The target was a head decoration protein from Pseudodesulfovibrio: MTRKYSSYTSLEQVRFVGDHPVLMKPLTLLSSGTVREVKAGTVLGKVTASDKHTEWDVSASDGSQNADLILAETVNVPASGDEKSVAYRHGEFLEIGLTFDPDANAAQILAAKDVLEAKGVYIK

The starting design was a 67-residue helical minibinder: ETFEELLERYMPRLAAAVEEGDPEEARRVMREFAEDRERTGLDEKLHEKVMRVMERIVEQVEERQRQ

The predicted pose of the binder on its target:
């Protein structure tokens, strides 16, 4: 892990994907009133009422407090209208390449990892 | 047929090719997916995103074989 020269975009997006084959699914990311970038490797939660996704949010009560998928590609979500994308629903992923809710503590992150692993999304 | 249903027909085949270390089969799966998407006229923007991710997955397999 000592490379000095790497393709930042390509390597960043796949550095967190391990050796086990991945499966993907399409999803819709909810707009939030401002343009935002959601990076590949972001842990996502599903809002139950809309069946759409947003960043995993430990303080939520709409369903997005439950870790569900890992975003496969960096996307810009518009201020309104939502954004279609793809996420990993199965595979092995390196924790160091994942993004969790910045407000989450270690116990909450551990619990999110347990939820993901129960669904076949393995974190190592 | 929805985009999700189309993707579900192809992702397991891609995963199997990756597990077998067979990048030629993986690229054949990708080509067939692209042809079916064109025939069905499904979401072009989402297709482009999926193809980029599939390409990255296959490149990872090819890199491992060179090592």
């Amino acid at each position: 892990m000592t490379r000095k020269y790497s393709s930042y975009t390509s390597l960043e997006q796949v550095r967190f994907v391990g050796d086990h084959p991945v499966l993907m699914k399409p999803l819709t990311l909810l707009s939030s009133g401002t343009v935002r970038e959601v990076k590949a490797g972001t842990v996502l939660g599903k809002v139950t009422a809309s069946d759409k996704h947003t960043e995993w949010d430990v303080s939520a009560s709409d369903g997005s407090q439950n870790a569900d998928l890992i975003l496969a590609e960096t996307v810009n979500v518009p201020a309104s209208g939502d954004e279609k994308s793809v996420a990993y629903r199965h595979g092995e992923f390196l924790e160091i390449g994942l993004t969790f809710d910045p407000d989450a503590n270690a116990a909450q992150i551990l619990a999110a990892k347990d939820v993901l692993e129960a669904k076949g999304v393995y974190i190592k | 047929e929805t985009f999700e249903e189309l993707l579900e027909r192809y992702m397991p085949r891609l995963a199997a090719a990756v597990e077998e270390g067979d990048p030629e089969e993986a690229r054949r799966v990708m080509r067939e997916f692209a042809e079916d998407r064109e025939r069905t006229g499904l979401d072009e923007k989402l297709h482009e995103k999926v193809m980029r991710v599939m390409e990255r997955i296959v490149e990872q397999v090819e890199e491992r074989q060179r090592q």

The site centred on target Pro21 to Pro26, a largely hydrophobic stretch, with Ala72, Val86 and Tyr88 alongside. Target Asp19, Glu73, Glu83, Lys84 and Arg89 supplied charges. The binder met this surface mainly with helices 1 and 3. All structures and binding effects here, however plausible, were computed rather than measured. Each step made replacements in the baseline, the best binder so far, and was compared with it.

## Step 1: positions 4 and 60

Glu4→Tyr in helix 1 and Gln60→Ser in helix 3 were predicted to weaken binding. Tyr4 kept the packing on target Pro26 and added Lys25. Ser60, probably too short, lost the glutamine's hydrogen bond to the target's Val17 backbone.

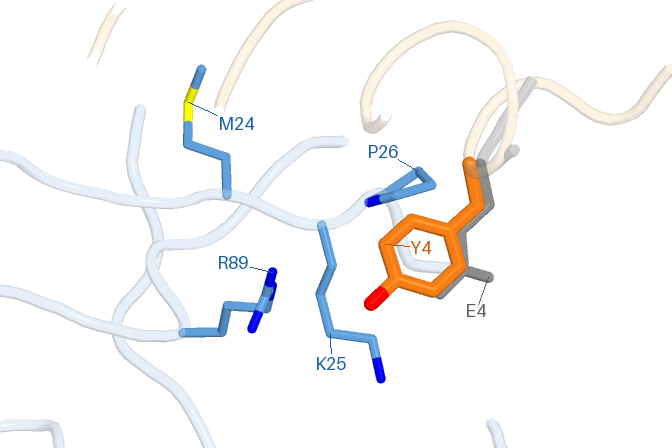
Glu4→Tyr near target Lys25 and Pro26, with the old side chain gray, the new one orange and target residues blue. Each close-up shows one of several predicted models, with close polar atoms joined by dashes; the description keeps to bonds found in a majority of the models.

## Step 2: positions 11 and 65

With Met11→Glu in helix 1 and Gln65→Asn in helix 3, the modelled interface improved, giving a new baseline. Glu11 still lay against target Leu23 and Met24, but also hydrogen-bonded to the Met24 backbone and took over the salt bridge to Arg89 from binder Glu8. Position 65 made no steady contact, so Glu11 seemed the likelier cause.

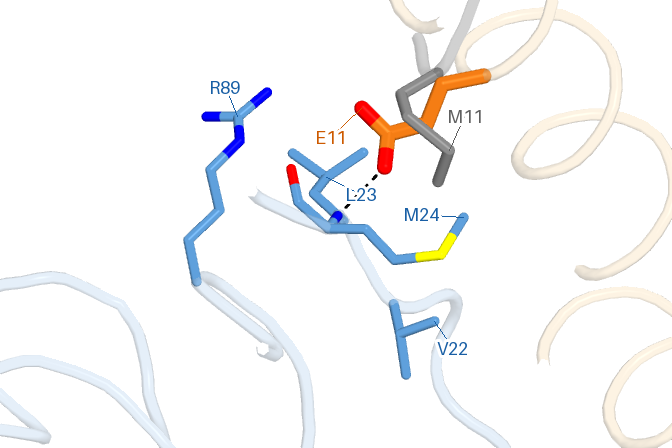
Met11→Glu beside target Leu23, Met24 and Arg89.

## Step 3: positions 7 and 49

Leu7→Asp in helix 1 and Lys49→Phe in helix 3 ranked far lower, with no reliable placement of the binder. Leu7 had covered target Met24 and Pro26, poor partners for a carboxylate. Lys49 had bonded to target Glu83 and the Lys84 backbone, which phenylalanine's ring could not do.

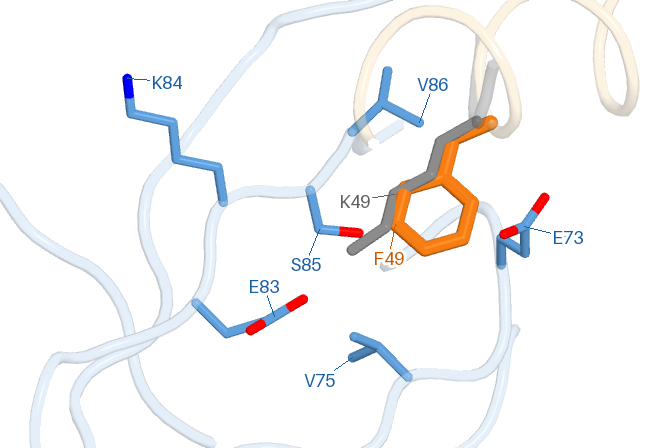
Lys49→Phe, laid onto the earlier pose, near target Glu73, Glu83 and Lys84.

## Step 4: positions 11 and 18

Glu11→Met and Val18→Tyr, both in helix 1, were expected to hurt badly. Tyr18 kept contact with target Pro21 and reached the Asp19 backbone. Met11, however, gave up the bonds to target Arg89 and the Met24 backbone, again suggesting a role for glutamate here.

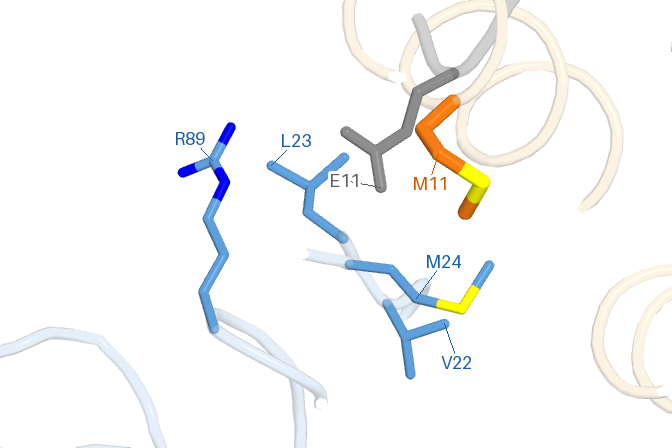
Glu11→Met beside target Leu23, Met24 and Arg89.

## Step 5: positions 7, 18 and 54

The modelled interface deteriorated sharply with Leu7→Phe and Val18→Gln in helix 1 and Met54→Leu in helix 3. Positions 7 and 54 still touched target Met24, but binder Glu11 and Val50 stopped packing there, and Phe7 missed Pro26. Gln18's new hydrogen bond to the target's Val22 backbone apparently did not compensate.

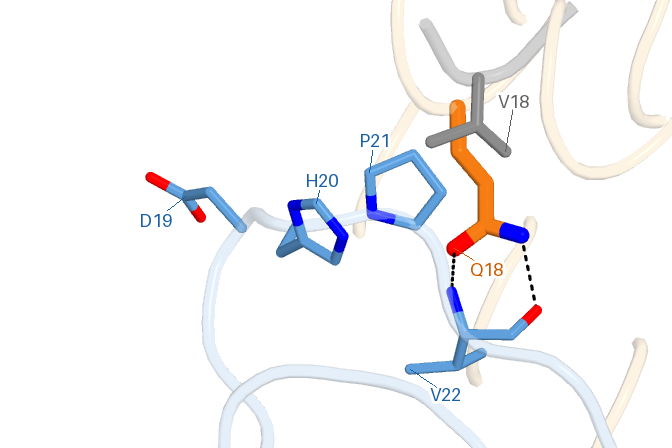
Val18→Gln near target Pro21 and Val22.

## Step 6: positions 52 and 53

Arg52→Tyr and Val53→Tyr in helix 3 were predicted to be strongly deleterious, leaving the binding position uncertain. Arg52 had formed a salt bridge with target Glu73, while Val53 had nestled against Met24 and Tyr88. The tyrosines removed a useful-looking charge and may have crowded the surface.

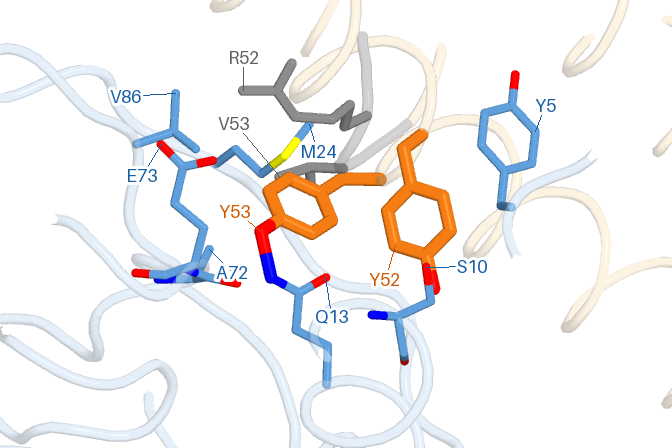
Val53→Tyr and Arg52→Tyr near target Met24, Ala72, Glu73 and Val86.

## Step 7: positions 7 and 60

Leu7→Phe in helix 1 and Gln60→Ile in helix 3 were predicted to strengthen binding and entered the baseline. This time the ring covered both target Met24 and Pro26. Ile60 traded hydrogen bonds to the target's Val17 and Gly18 backbone for packing on Asp19. The binder shifted, bringing its Ala15 and Val18 onto target Leu23 and switching its Glu4 from target Lys25 to Lys84.

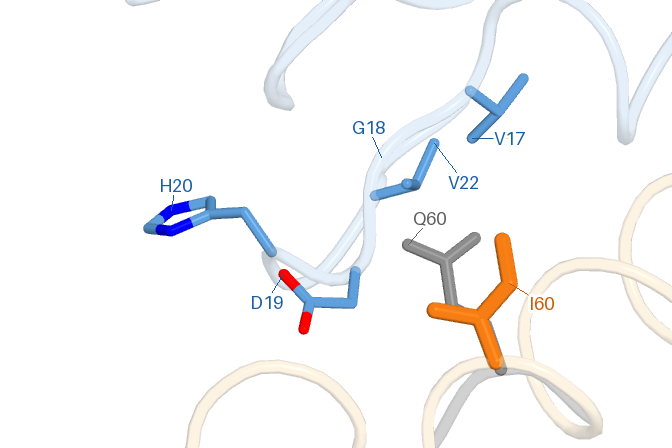
Gln60→Ile near target Val17, Gly18 and Asp19, with the old binder laid onto the new pose.

## Step 8: positions 36 and 60

Asp36→Glu in helix 2 and Ile60→Gln in helix 3 were predicted to be neutral and were not kept. Position 36 had no steady target partner. Gln60 exchanged packing on target Asp19 for a bond to the Gly18 backbone, hinting that step 7 had owed more to Phe7 than to Ile60.

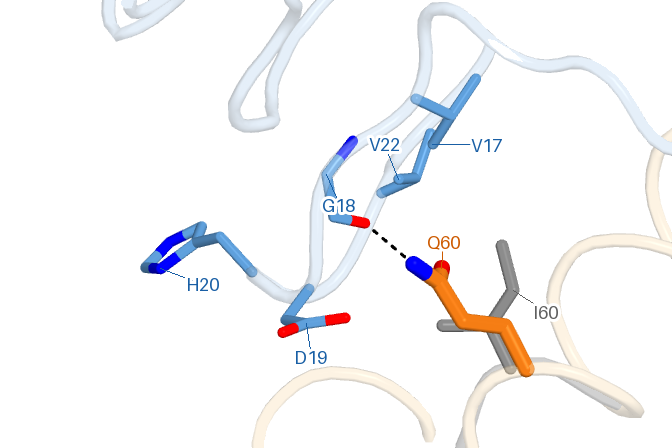
Ile60→Gln beside target Gly18 and Asp19.

## Step 9: positions 15 and 53

Ala15→Tyr in helix 1 and Val53→Leu in helix 3 ranked much lower. Tyr15 extended beyond target Leu23 to Pro21, Val22 and His90, while Leu53 kept most of valine's partners. Yet binder Val18 left target Leu23 and binder Val50 left Met24, so the added bulk may have disturbed neighbouring packing.

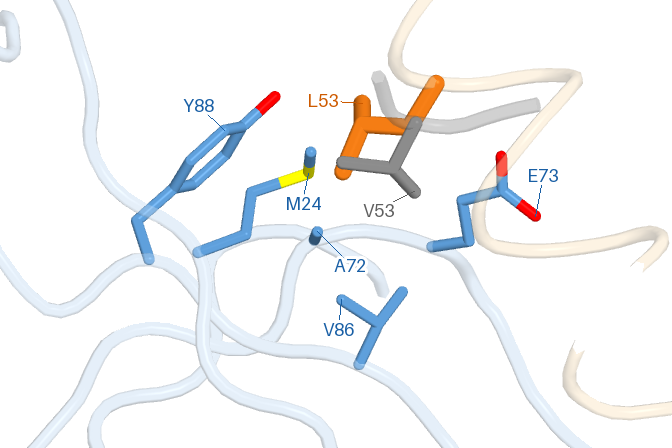
Val53→Leu among target Met24, Ala72 and Val86.

## Step 10: positions 52, 56 and 57

Arg52→Tyr, Arg56→Met and Ile57→Arg, all in helix 3, were predicted to weaken binding greatly. Both arginine salt bridges to target Glu73 vanished, and the binder moved. Arg57 bonded to the target's Val22 backbone but put a charge where isoleucine had suited the hydrophobic Val22 and Met24.

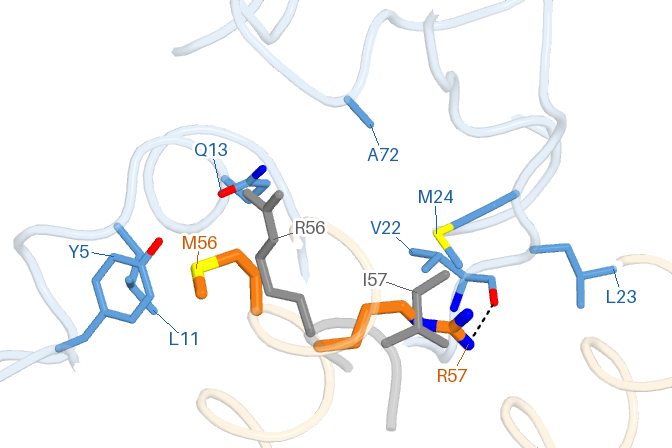
Arg56→Met and Ile57→Arg near target Leu11, Gln13, Val22 and Met24.

## Step 11: positions 4 and 53

Glu4→Trp in helix 1 and Val53→Asn in helix 3 ranked far below the baseline and yielded no trustworthy complex. Tryptophan could not replace the salt bridge to target Lys84. Asparagine's amide probably suited the nonpolar patch of target Met24, Ala72 and Val86 less well than valine had.

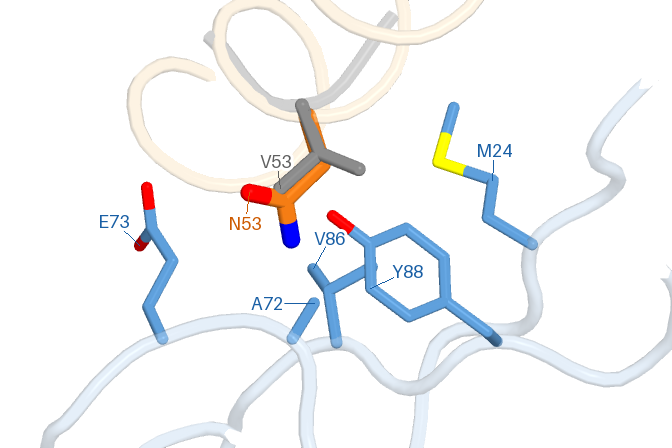
Val53→Asn, laid onto the earlier pose, near target Met24, Ala72 and Val86.

## Step 12: positions 33, 36 and 60

Phe33→Met and Asp36→Glu in helix 2, with Ile60→Gln in helix 3, were expected to help and became the baseline. Gln60 again swapped packing on target Asp19 for the Gly18 backbone bond, while binder Arg64 and Glu4 gained contact with target Asp19 and Pro26, respectively. Only Met33 distinguished this design from that of step 8. It made no steady target contact, so its effect was presumably indirect, perhaps through packing between the binder's helices.

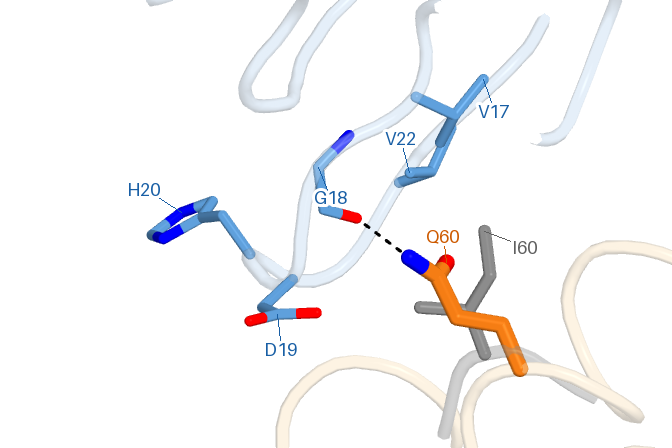
Ile60→Gln near target Val17, Gly18 and Asp19.

## Step 13: positions 4, 11 and 46

Glu4→Gln and Glu11→Lys in helix 1, with Leu46→Tyr in helix 3, were expected to hurt severely, and no dependable pose emerged. The glutamates had paired with target Lys84 and Arg89, and Lys11 would probably have repelled the latter. Tyrosine also added bulk where leucine had fitted against target Pro26, Lys84 and Ser85.

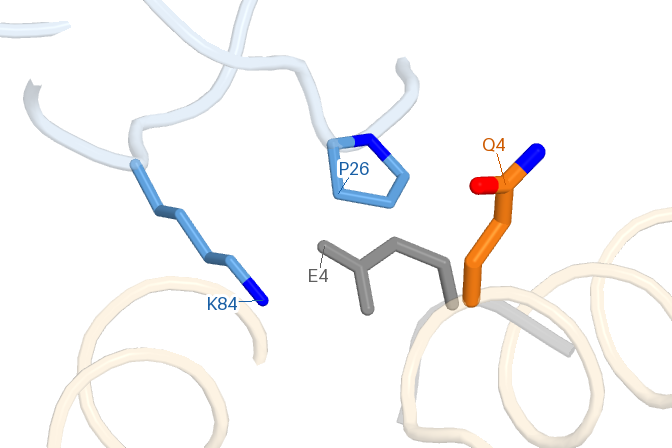
Glu4→Gln, laid onto the earlier pose, near target Pro26 and Lys84.

## Step 14: positions 22, 46 and 65

Asp22→Asn in a loop, with Leu46→Trp and Asn65→Gln in helix 3, ranked lower. Of these, only position 46 held a steady contact. Tryptophan newly reached target Leu27 and bonded to the Ser85 backbone, but may have displaced its neighbours: binder Glu4 and Lys45 lost their salt bridges to target Lys84 and Glu83.

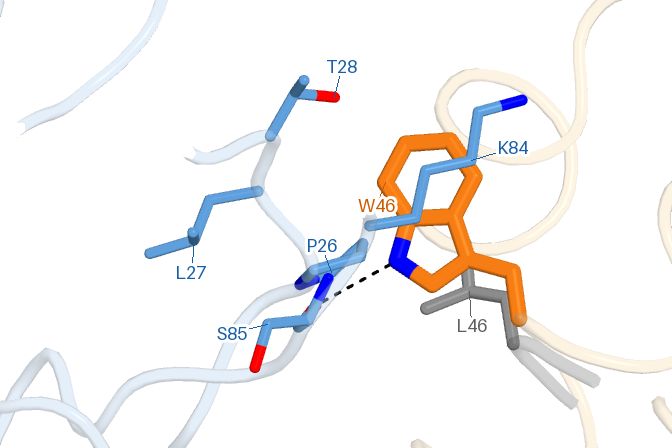
Leu46→Trp among target Pro26, Leu27, Lys84 and Ser85.

## Step 15: positions 19 and 53

The modelled interface deteriorated after Glu19→Met in helix 1 and Val53→Phe in helix 3. Met19 settled onto target Pro21, Leu23 and His90, which glutamate had only grazed. Phe53 lost target Met24, however, and the salt bridges rearranged, with binder Lys45 and Lys49 both leaving target Glu83. Those losses may have outweighed the new packing.

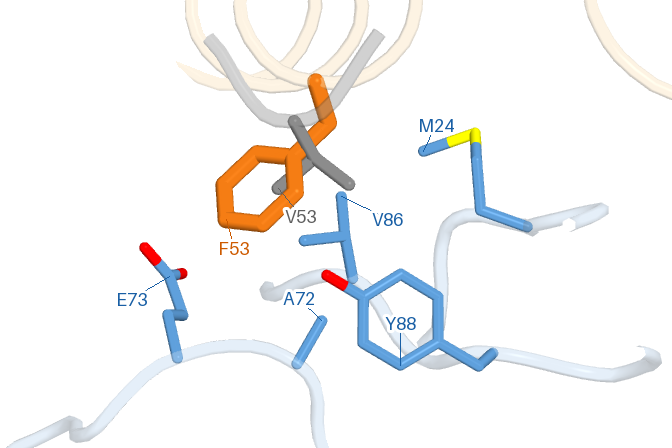
Val53→Phe near target Met24, Ala72, Glu73 and Val86.

## Step 16: positions 15 and 50

Ala15→Leu in helix 1 and Val50→Met in helix 3 were predicted to be highly deleterious. Leu15 stayed on target Leu23, and Met50 extended from Met24 to Pro26 and Val86. As in step 9, enlarging position 15 coincided with binder Val18 leaving target Leu23, though that hardly explained so large a drop.

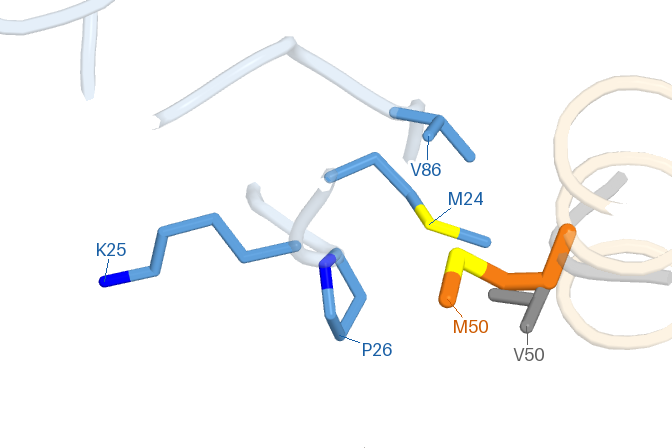
Val50→Met among target Met24, Pro26 and Val86.

## Step 17: positions 4 and 62

Glu4→Lys in helix 1 and Glu62→Asp in helix 3 were expected to hurt. With its charge reversed, binder position 4 abandoned target Pro26 and Lys84 for a salt bridge with target Asp51. Position 62 had no steady partner, so this exchange seemed the likelier cost.

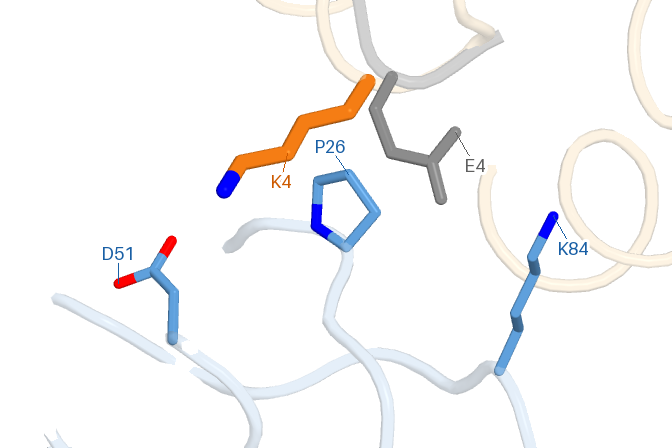
Glu4→Lys near target Pro26, Asp51 and Lys84.

## Step 18: positions 19 and 59

Glu19→Leu in helix 1 and Glu59→Trp in helix 3 ranked level with the baseline and were set aside. Leu19 made firmer contact with target Leu23, while Trp59 lost the glutamate's contact with target Lys4. These effects may have been small, or may have cancelled.

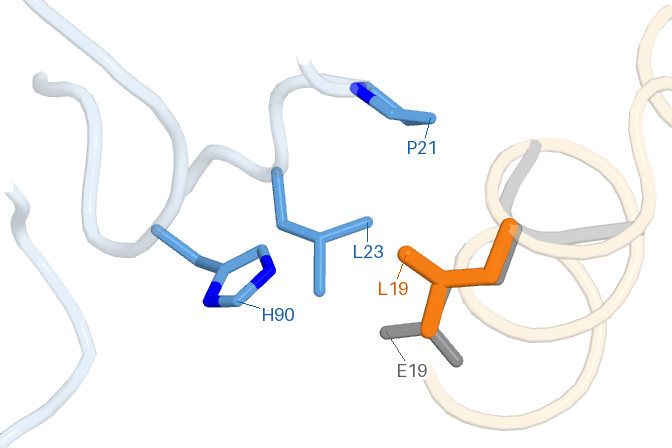
Glu19→Leu near target Pro21, Leu23 and His90.

## What the predictions favored

The best design came from step 12: ETFEELFERYEPRLAAAVEEGDPEEARRVMREMAEERERTGLDEKLHEKVMRVMERIVEQVEERNRQ

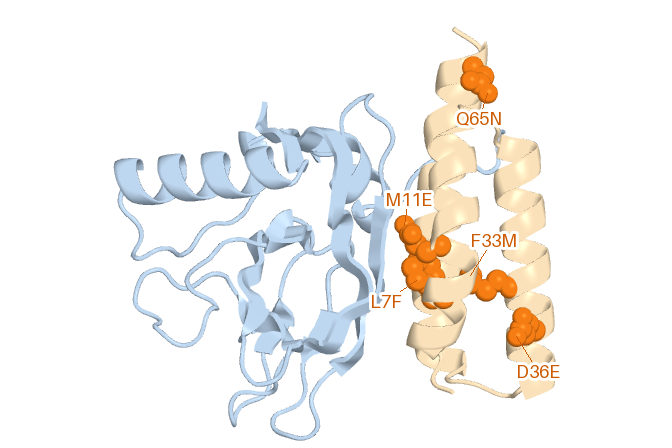
The final complex, with the target pale blue, the binder pale orange and side chains that differ from the start as orange spheres.

It carried Leu7→Phe, Met11→Glu, Phe33→Met, Asp36→Glu and Gln65→Asn, and ranked far higher than the start, with a confidently modelled interface. Because replacements came in groups, most individual preferences remained inferences.

The predictions favored a hydrophobic centre. Binder Phe7, Val50, Val53, Met54 and Ile57 surrounded target Met24, Leu46 met Pro26, and the small Ala15 and Val18 shared Leu23. Around this centre they favored complementary charges: binder Glu4 and Asp43 for target Lys84, Glu11 for Arg89, Lys45 and Lys49 for Glu83, and Arg52 and Arg56 for Glu73. Binder Gln60 and Arg64 hydrogen-bonded to the backbone of the target's Gly18–Asp19 loop, although isoleucine also served at position 60.

The changes to avoid, by these predictions, were removing or reversing those charges, putting polar groups in the centre, replacing Val53, and enlarging positions 15, 18, 46 or 50, even when the larger side chain reached more of the target.